# Replacements in an antibody Fv modelled against dynein light chain

The target, dynein light chain from Pentapetalae: MLTVRILAADMPGFMQAHAFRCARTTLDSLEKFSSKHMAFNLKKEFDKGYGPAWHCIVGSSFGSFVTHSTGCFLYFSMDKLYILLFKTKVRSNAPH

The starting Fv, with each chain numbered sequentially: VH: EVQLVESGGGLIQPGGSLRLSCAASGLTISKNSMHWVRQAPGKGLEWVSVLYRRLKPDYADSVKGRFTISRNNSKNTLYLQMNSLRAEDTAIYYCARESPTYFISWGQGTLVTVSS VL: DIQMTQSPSSVSASVGDRVTITCRASQGILNYLAWYQQKPGKAPQLLIYAASTLQSGVPPRFSGSGSGTDFTLTITSLQPEDFASYYCQQGSGLTPGTFGGGTKVEIK

Backbone model:
């Protein structure tokens, strides 16, 4: 049975579903799995769909503490992969 | 051209079992996410199950524990093993090929009738 | 779970009529919406994907519009071969699998 486990979330349900589908389709599209390729696809898709700046880490074991924009944080597992996806503000160069 | 041909439907009593087959040509079953979708007589389309390329299969709640999706790569064939059949499982069963957000290819369907 | 509400459930129309079918998602699905045509006794066939992109071979009298939660399929001049059932389907989740209830387009 496929198991997507939400480990921590601050994200609307439709965005979570988008992340799960993107992770699944990336896993299915590769002849040899690459965690770097999955992280890139998730970041790219979320930058396009929800604006920059998204960050994504994919691995089997890691620790993390991050600061994120409200409503823009998801930590989940898919099979043996752990996926951290979050947004931060793009730094402004505007005076003021 | 992609062709999907379902077979194995028929009349069965409640509690019975059937195995449906979907033979594919023009695509490789093992390199695609493949689905079963059913349609009760006079009713709409209902998703049943998916066999992913690399993930564990998934099922609609109405069939979990009773239906099993599988494939045989050497025969390029998708299967749906249906156990403990109920009257509400009566439907035309289609196999379908996923193009990640939609179903691009469909078979002609095979009719399963569950009746005393 | 995402619910898809499709309306109307049926419509009676004449050749040449403009027909509009709507589909509403219970939450945002961006443009991950497909439309299918199903003629009696036949399998469904893809008409439109990504809300507005026509599948190869689909006549230009079919069009799709919308994003987010509200979507529309339009047939601008109904032809005899267009009398069929139409289904929307959302694909934003882990699997594409939630269908609208369908719309039967019948000859008046």
């Amino acid at each position: 049975m496929l198991t997507v486990r939400i480990l921590a979330a601050d994200m609307p349900g439709f965005m979570q579903a988008h992340a799960f589908r993107c992770a699944r389709t990336t896993l299915d599209s590769l002849e040899k799995f690459s965690s770097k390729h999955m992280a890139f696809n998730l970041k790219k898709e979320f930058d396009k769909g929800y604006g920059p700046a998204w960050h994504c880490i994919v691995g089997s074991s890691f620790g993390s503490f991050v600061t994120h924009s409200t409503g823009c944080f998801l930590y989940f597992s898919m099979d043996k992969l752990y996926i951290l996806l979050f947004k931060t503000k793009v730094r402004s160069n505007a005076p003021h | 051209e992609v062709q999907l041909v379902e077979s194995g439907g028929g009349l069965i009593q409640p509690g019975g079992s059937l195995r449906l087959s979907c033979a594919a040509s023009g695509l490789t079953i093992s390199k695609n996410s493949m689905h079963w979708v059913r349609q009760a007589p006079g009713k709409g389309l209902e998703w049943v199950s998916v066999l992913y390329r690399r993930l564990k299969p998934d099922y609609a709640d109405s069939v979990k524990g009773r239906f099993t999706i599988s494939r045989n790569n050497s025969k390029n064939t998708l299967y749906l093993q249906m156990n403990s059949l109920r009257a509400e499982d009566t439907a035309i069963y289609y196999c379908a090929r996923e193009s990640p957000t939609y179903f691009i290819s469909w078979g002609q369907g095979t009719l399963v009738t569950v009746s005393s | 779970d995402i619910q898809m509400t499709q309306s109307p459930s049926s419509v009676s129309a004449s050749v040449g009529d403009r027909v509009t079918i709507t589909c509403r998602a219970s939450q945002g699905i961006l443009n991950y919406l497909a439309w299918y045509q199903q003629k009696p006794g036949k399998a469904p066939q893809l008409l439109i994907y990504a809300a507005s992109t026509l599948q190869s071979g689909v006549p230009p009298r079919f069009s799709g519009s919308g994003s987010g939660t509200d979507f529309t399929l339009t047939i601008t001049s109904l032809q005899p071969e267009d009398f069929a059932s139409y289904y929307c389907q959302q694909g934003s989740g882990l699997t594409p699998g939630t269908f609208g209830g369908g719309t039967k387009v019948e000859i008046k």

All structures and binding outcomes here were computed, and none was measured.

## Step 1: light-chain Gly91 to Lys and Leu94 to Val

Gly91 hydrogen-bonded through its backbone to the target's Arg21, while Leu94 lay against target Phe20 and Arg24 and made a backbone hydrogen bond to the latter. In the model, the pair severely impaired binding and was dropped. The variant could not be placed reliably. Lysine may have added unwelcome bulk and positive charge beside Arg21, though the shorter valine could also have been responsible.

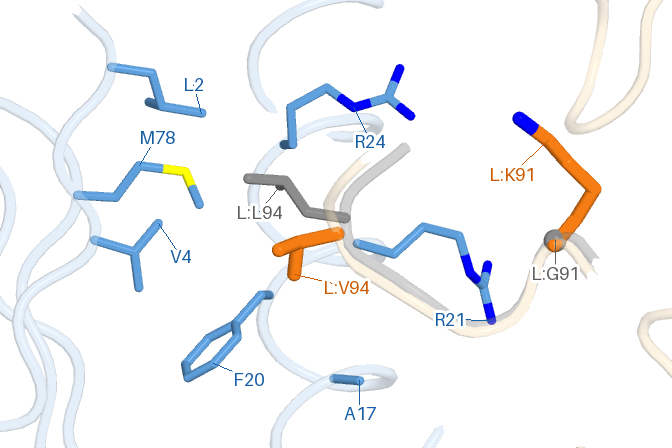
Light-chain Gly91 to Lys and Leu94 to Val, laid onto the earlier pose near target Phe20, Arg21 and Arg24, with old side chains gray, new ones orange and target residues blue. The close-ups each come from a single predicted structure, whose polar contacts are dashed; the discussion ignores those that don't recur across predictions.

## Step 2: heavy-chain Arg54 to Tyr and light-chain Tyr32 to Phe

Arg54 touched the target's Leu27 and hydrogen-bonded to its backbone. Tyr32 rested on target His18 and hydrogen-bonded to it and to Glu45. Predicted binding was far lower, and no dependable complex emerged. Losing the guanidinium and the hydroxyl probably removed useful hydrogen bonds on both chains, but their shares could not be separated.

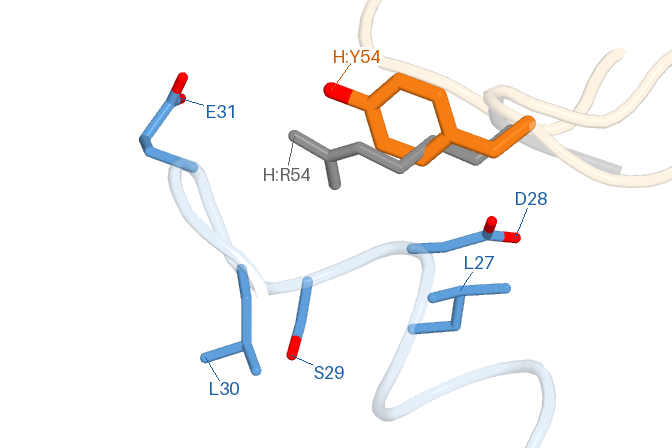
Heavy-chain Arg54 to Tyr, laid onto the earlier pose beside target Leu27 through Glu31.

## Step 3: light-chain Pro96 to Leu

Pro96 had no consistent target contact. I read the prediction as a loss for binding. Leucine only grazed target Arg21, and although heavy-chain Arg53 and Pro100 gained hydrogen bonds, these did not explain the decline. Proline may have been holding CDR-L3 in shape, and it stayed.

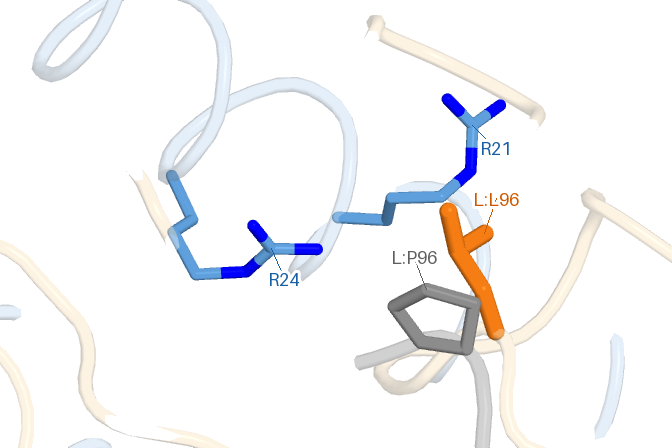
Light-chain Pro96 to Leu near target Arg21 and Arg24.

## Step 4: heavy-chain Thr101 to Ser and light-chain Ser92 to Leu

Thr101 leaned on the target's Arg21, and Ser92 made a backbone hydrogen bond to it. The variant was predicted to associate more readily and became the working design. Ser101 added a hydrogen bond to Arg21, as heavy-chain Glu98 gained a salt bridge to it. Leu92 spread across target Phe14, Ala17 and His18, a helical patch suited to a nonpolar side chain. Either replacement could have supplied the gain.

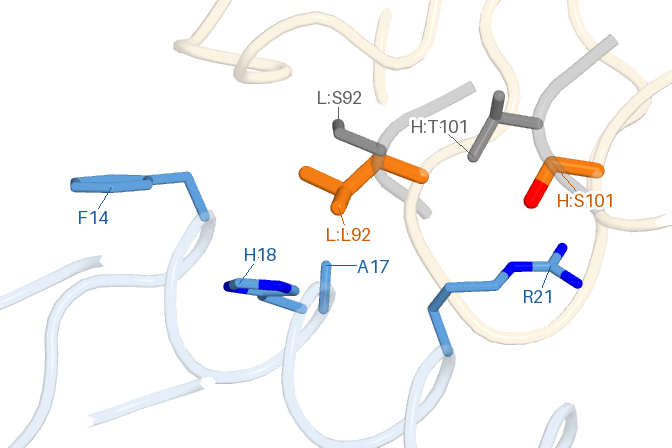
Light-chain Ser92 to Leu and heavy-chain Thr101 to Ser with target Phe14, Ala17, His18 and Arg21.

## Step 5: heavy-chain Tyr52 to Leu

Tyr52, in CDR-H2, lay against the target's Arg24. Leucine appeared to leave modelled binding essentially unaffected. It covered the same arginine, although heavy-chain Leu55 lost that contact, suggesting that nonpolar bulk sufficed here without a ring. Tyrosine was retained.

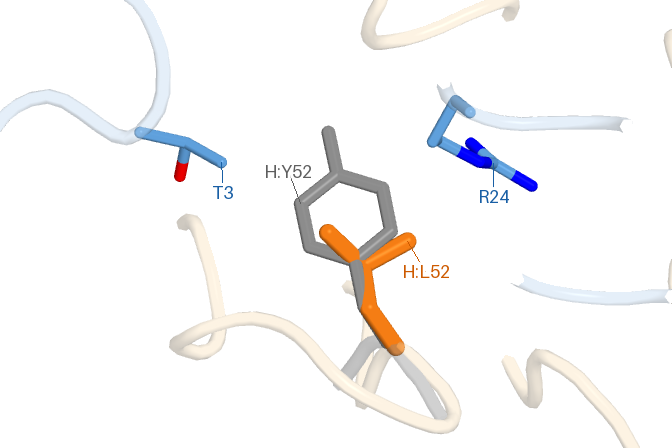
Heavy-chain Tyr52 to Leu beside target Thr3 and Arg24.

## Step 6: light-chain Tyr32 to Pro and Gly91 to Ser

Tyr32 now sat against target His18 and Arg21, and Gly91 still made its backbone bond to Arg21. Computed binding was much lower, so neither replacement was kept. Ser91 preserved that bond, but Pro32 had no lasting contact, and heavy-chain Ser33 lost its bond to target Arg24. Removing the ring seemed the likelier cause, though serine was not tested alone.

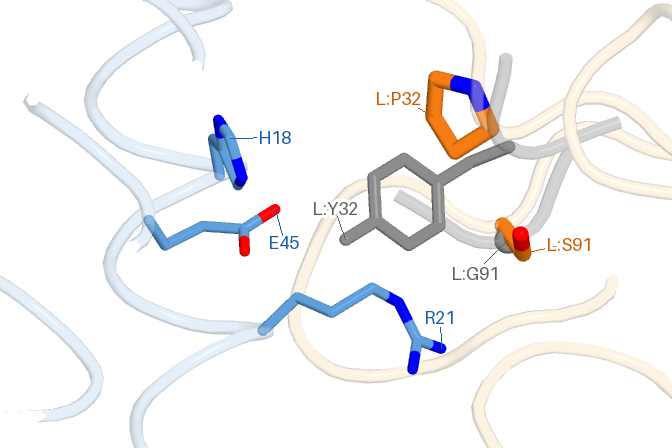
Light-chain Tyr32 to Pro and Gly91 to Ser with target His18, Arg21 and Glu45.

## Step 7: light-chain Leu94 to Tyr

Leu94 touched the target's Thr3, Val4 and Arg24. As I see it, tyrosine was a predicted loss for binding, and leucine stayed. Tyr94 reached target Val4, Phe20 and Arg24, with a backbone bond to Arg24, but light-chain Leu92 slipped off target Ala17. The larger ring may have nudged CDR-L3 out of position.

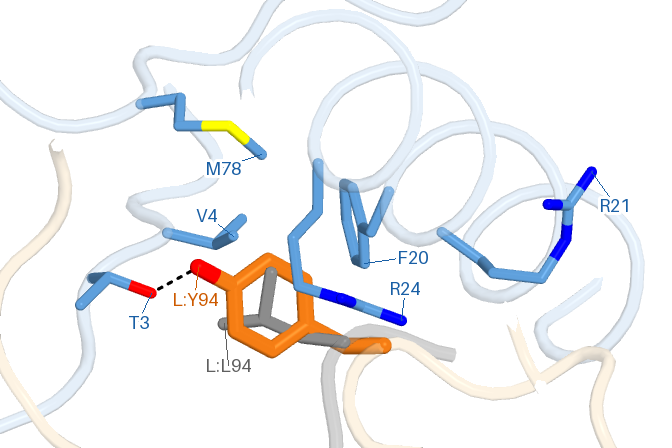
Light-chain Leu94 to Tyr among target Thr3, Val4, Phe20 and Arg24.

## Step 8: heavy-chain Ser33 to Asp

Ser33, in CDR-H1, hydrogen-bonded to both Arg24 and Asp28 of the target. The variant was expected to associate less readily and was set aside. Asp33 formed a salt bridge with Arg24 but also came close to Asp28. That repulsion probably outweighed the bridge, whereas a neutral hydroxyl could serve both neighbours.

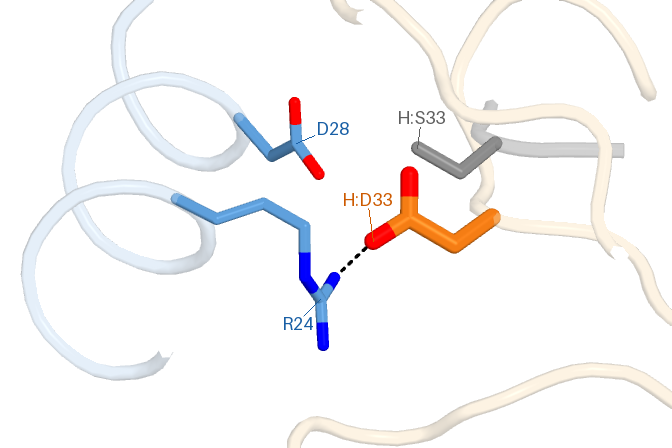
Heavy-chain Ser33 to Asp with target Arg24 and Asp28.

## Step 9: heavy-chain Lys31 to Arg and light-chain Gly93 to Thr

Lys31 formed a salt bridge with target Glu31, and Gly93 made backbone hydrogen bonds to target Ala17 and Arg21. Together the replacements seemed to leave predicted binding unchanged, and they were not adopted. Arg31 held no regular contact and Thr93 kept only the Arg21 bond, so the lost interactions were perhaps dispensable.

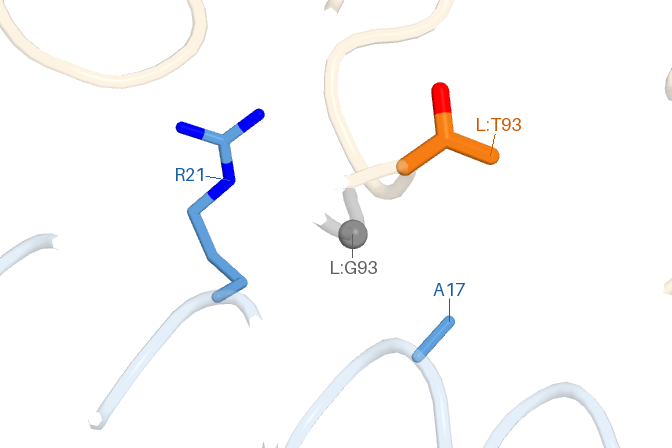
Light-chain Gly93 to Thr beside target Ala17 and Arg21.

## Step 10: heavy-chain Ser33 to Glu and Arg54 to Tyr

Ser33 bridged target Arg24 and Asp28, while Arg54 hydrogen-bonded to the target backbone at Leu27, Leu30 and Glu31. Predicted binding fell sharply, leaving no trustworthy pose, and both originals stayed. Glutamate plausibly met the same repulsion as aspartate. Tyrosine, for its part, could hardly replace arginine's several donors to backbone carbonyls at the end of the helix.

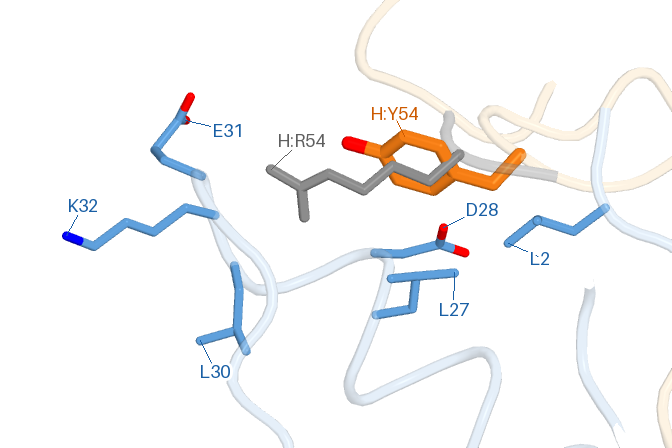
Heavy-chain Arg54 to Tyr near target Leu27, Leu30 and Glu31.

## Step 11: heavy-chain Pro100 to Asp and light-chain Gly28 to Leu

Pro100 had no persistent contact, and Gly28 only brushed the target's Phe14. I count the pair as a predicted gain for binding, and it entered the working design. Asp100 made a backbone hydrogen bond to target Arg21, and Leu28 settled against Phe14. Light-chain Tyr32 regained its bond to target Glu45, while heavy-chain Ser33 and Glu98 lost links to target Arg24 and Arg21, respectively. Covering Phe14 and placing an acid near Arg21 could each have helped.

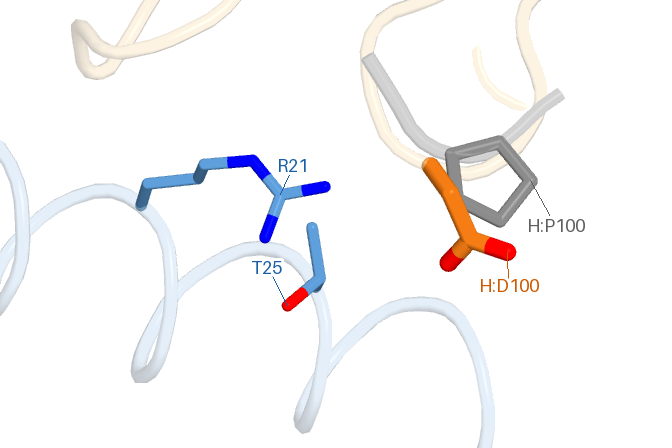
Heavy-chain Pro100 to Asp near target Arg21 and Thr25.

## Step 12: heavy-chain Ser101 to Thr and light-chain Leu92 to Ser

These replacements reversed step 4, removing Ser101, which hydrogen-bonded to target Arg21, and Leu92, which covered target Phe14, Ala17 and His18. The variant was predicted to associate about as readily as the working design, which stood. Thr101 also bonded to Arg21, while Ser92 hardly reached it. With light-chain Leu28 now on Phe14, Leu92 may have mattered less.

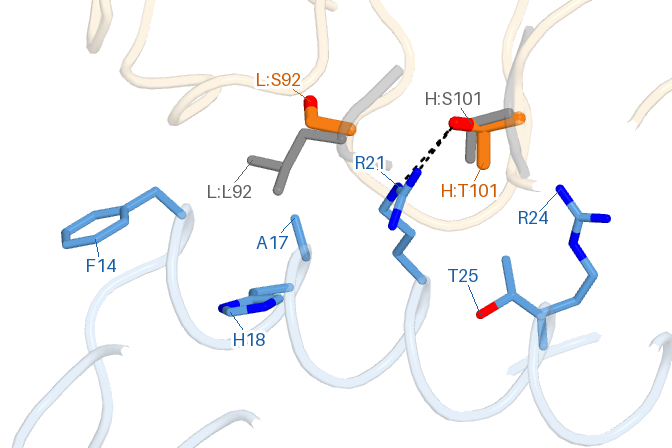
Heavy-chain Ser101 to Thr and light-chain Leu92 to Ser with target Phe14, Ala17, His18 and Arg21.

## Step 13: heavy-chain Leu55 to Ile and light-chain Leu94 to Phe

Leu55 contacted target Thr3, Arg24, Leu27 and Met78. Leu94 contacted target Thr3, Val4, Phe20 and Arg24. The pair appeared to impair modelled binding greatly and was discarded. Phe94 added Met78 as Ile55 lost it, and heavy-chain Arg53 lost its salt bridge to target Glu31. The ring may have crowded a surface shared by the two chains, although isoleucine's different branching could also have hurt.

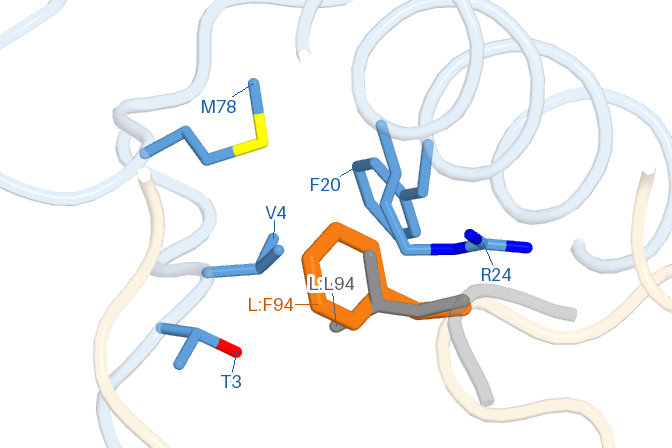
Light-chain Leu94 to Phe among target Thr3, Val4, Phe20, Arg24 and Met78.

## Step 14: light-chain Gly97 to Ile

Gly97, in CDR-L3, made no sustained contact with the target. With isoleucine, predicted binding was higher, and it joined the working design. Ile97 made no such contact either. Elsewhere, heavy-chain Ser101 gained a hydrogen bond to target Arg24 and heavy-chain Leu55 reached target Asp79, while contacts with target Thr3 and Val4 were lost. The effect was presumably indirect, perhaps a stiffer loop.

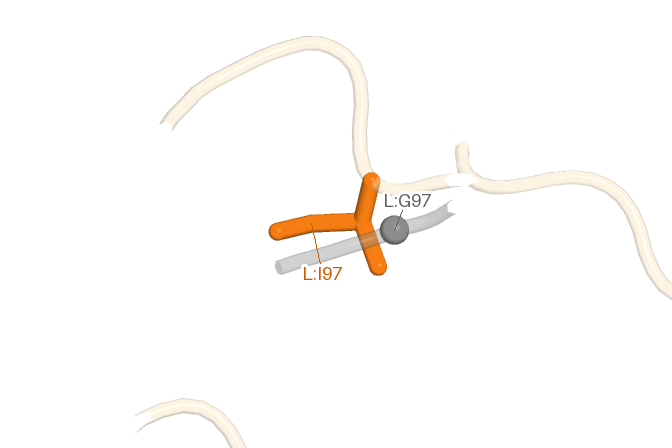
Light-chain Gly97 to Ile, with no target residue close enough to draw.

## Step 15: heavy-chain Lys56 to Tyr and Asp100 to Ile

Lys56 rested against the target's Met1, and Asp100 made its backbone bond to target Arg21. To me this prediction was a loss for binding, and the pair went no further. Tyr56 left Met1 and only skimmed target Asp79, while Ile100 kept the backbone bond. The cost could have been the Met1 contact or the negative charge near Arg21.

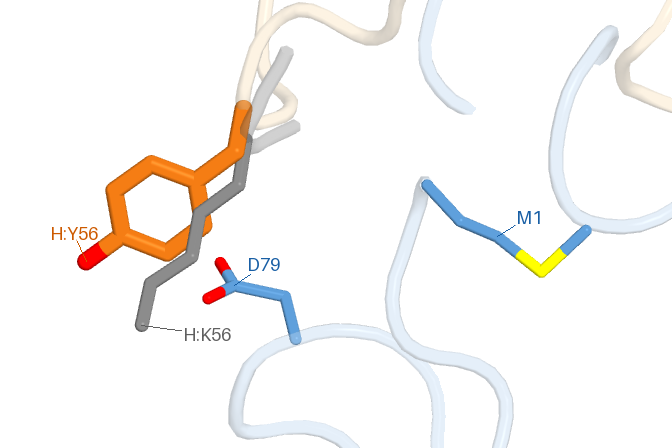
Heavy-chain Lys56 to Tyr with target Met1 and Asp79.

## Step 16: light-chain Leu28 to Gly and Leu30 to Phe

Both CDR-L1 leucines touched the target's Phe14, and Leu30 also touched its His18. The variant was computed to associate far less readily, so the leucines remained. Gly28 lost contact, and although Phe30 kept both partners, light-chain Leu92 came away from His18. Uncovering Phe14, crowding the patch with a ring, or both may have been responsible.

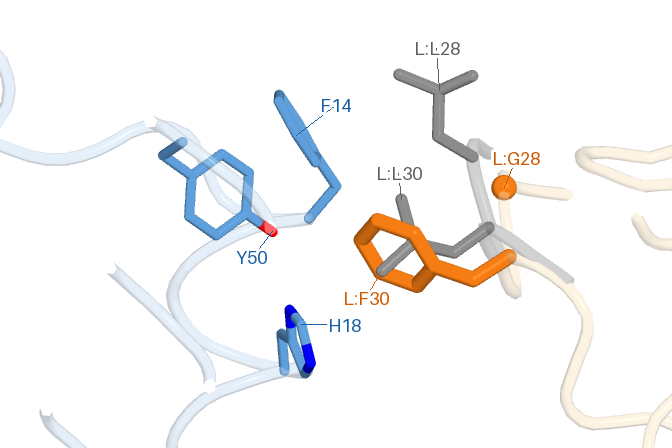
Light-chain Leu28 to Gly and Leu30 to Phe with target Phe14, His18 and Tyr50.

## Step 17: heavy-chain Ser101 to Arg

Ser101 hydrogen-bonded to both Arg21 and Arg24 of the target. Arginine severely impaired binding in the model and was rejected. No credible pose resulted, most likely because a long, positive side chain could not sit between two arginines where serine and threonine had fitted.

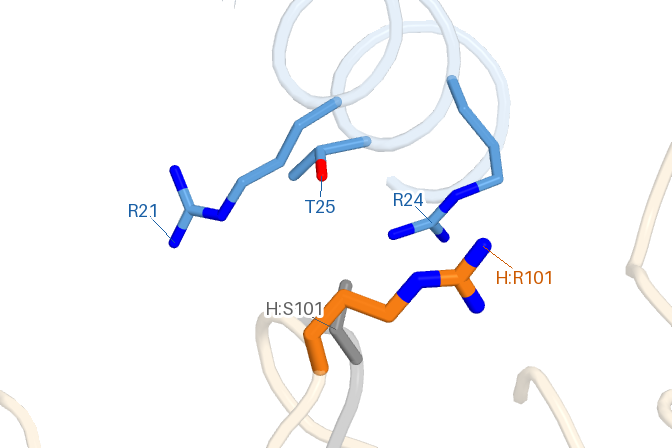
Heavy-chain Ser101 to Arg near target Arg21, Arg24 and Thr25.

## Step 18: light-chain Leu92 to Trp

Leu92 lay across target Phe14, Ala17 and His18. For tryptophan, predicted binding was far lower, and leucine was kept. Trp92 touched the same patch and added a backbone bond to target Arg21, which also gained a salt bridge from heavy-chain Asp100. However, light-chain Tyr32 no longer rested on His18, and heavy-chain Ser101 lost its Arg21 bond. The indole probably displaced well-seated neighbours.

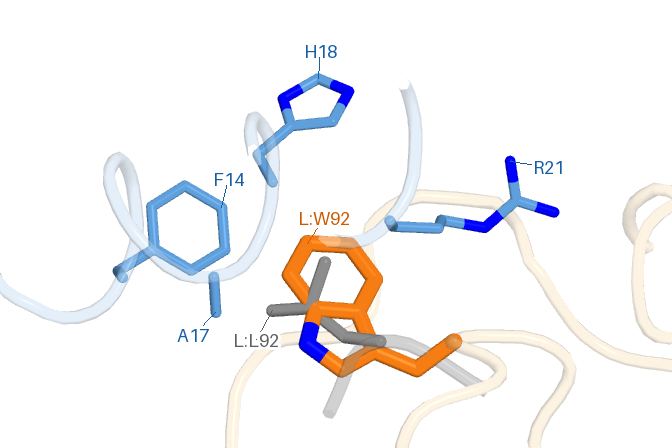
Light-chain Leu92 to Trp with target Phe14, Ala17, His18 and Arg21.

## The resulting design

The best design overall came from step 14: VH: EVQLVESGGGLIQPGGSLRLSCAASGLTISKNSMHWVRQAPGKGLEWVSVLYRRLKPDYADSVKGRFTISRNNSKNTLYLQMNSLRAEDTAIYYCARESDSYFISWGQGTLVTVSS VL: DIQMTQSPSSVSASVGDRVTITCRASQLILNYLAWYQQKPGKAPQLLIYAASTLQSGVPPRFSGSGSGTDFTLTITSLQPEDFASYYCQQGLGLTPITFGGGTKVEIK

It carried heavy-chain Pro100 to Asp and Thr101 to Ser, with light-chain Gly28 to Leu, Ser92 to Leu and Gly97 to Ile. Its interface was modelled confidently, and its predicted binding far exceeded that of the starting Fv.

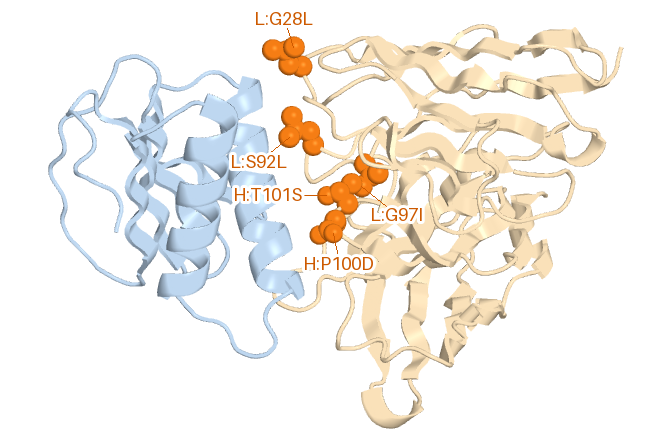
The whole final complex, with the target pale blue, the binder pale orange and side chains that differ from the start as orange spheres.

## What this target wants from a binder

The predictions favored an interface centred on the target's Arg21 and Arg24. Around them sat a small hydroxyl residue at heavy-chain 101, the acidic heavy-chain Glu98 and Asp100, and the backbone of light-chain Gly91. Tyrosine or leucine at heavy-chain 52 served to cover Arg24.

On one side, the favored design covered target Phe14, Ala17 and His18 with light-chain leucines 28, 30 and 92, while light-chain Tyr32 bonded to target His18 and Glu45. On the other, it set neutral heavy-chain Ser33 beside target Asp28, with heavy-chain Arg53 and Arg54 gripping target residues 27 to 31. Heavy-chain Leu55 and light-chain Leu94 covered the surface around target Phe20, Leu27 and Met78. Light-chain Pro96 and Ile97 seemed to help through loop shape.

The predictions argued against positive charge between the target's arginines, an acid at heavy-chain 33, and large rings at light-chain 92 or 94, even when those rings added contacts. Variants that replaced heavy-chain Arg54, light-chain Tyr32 or light-chain Gly91 all fared far worse, though each carried a second replacement.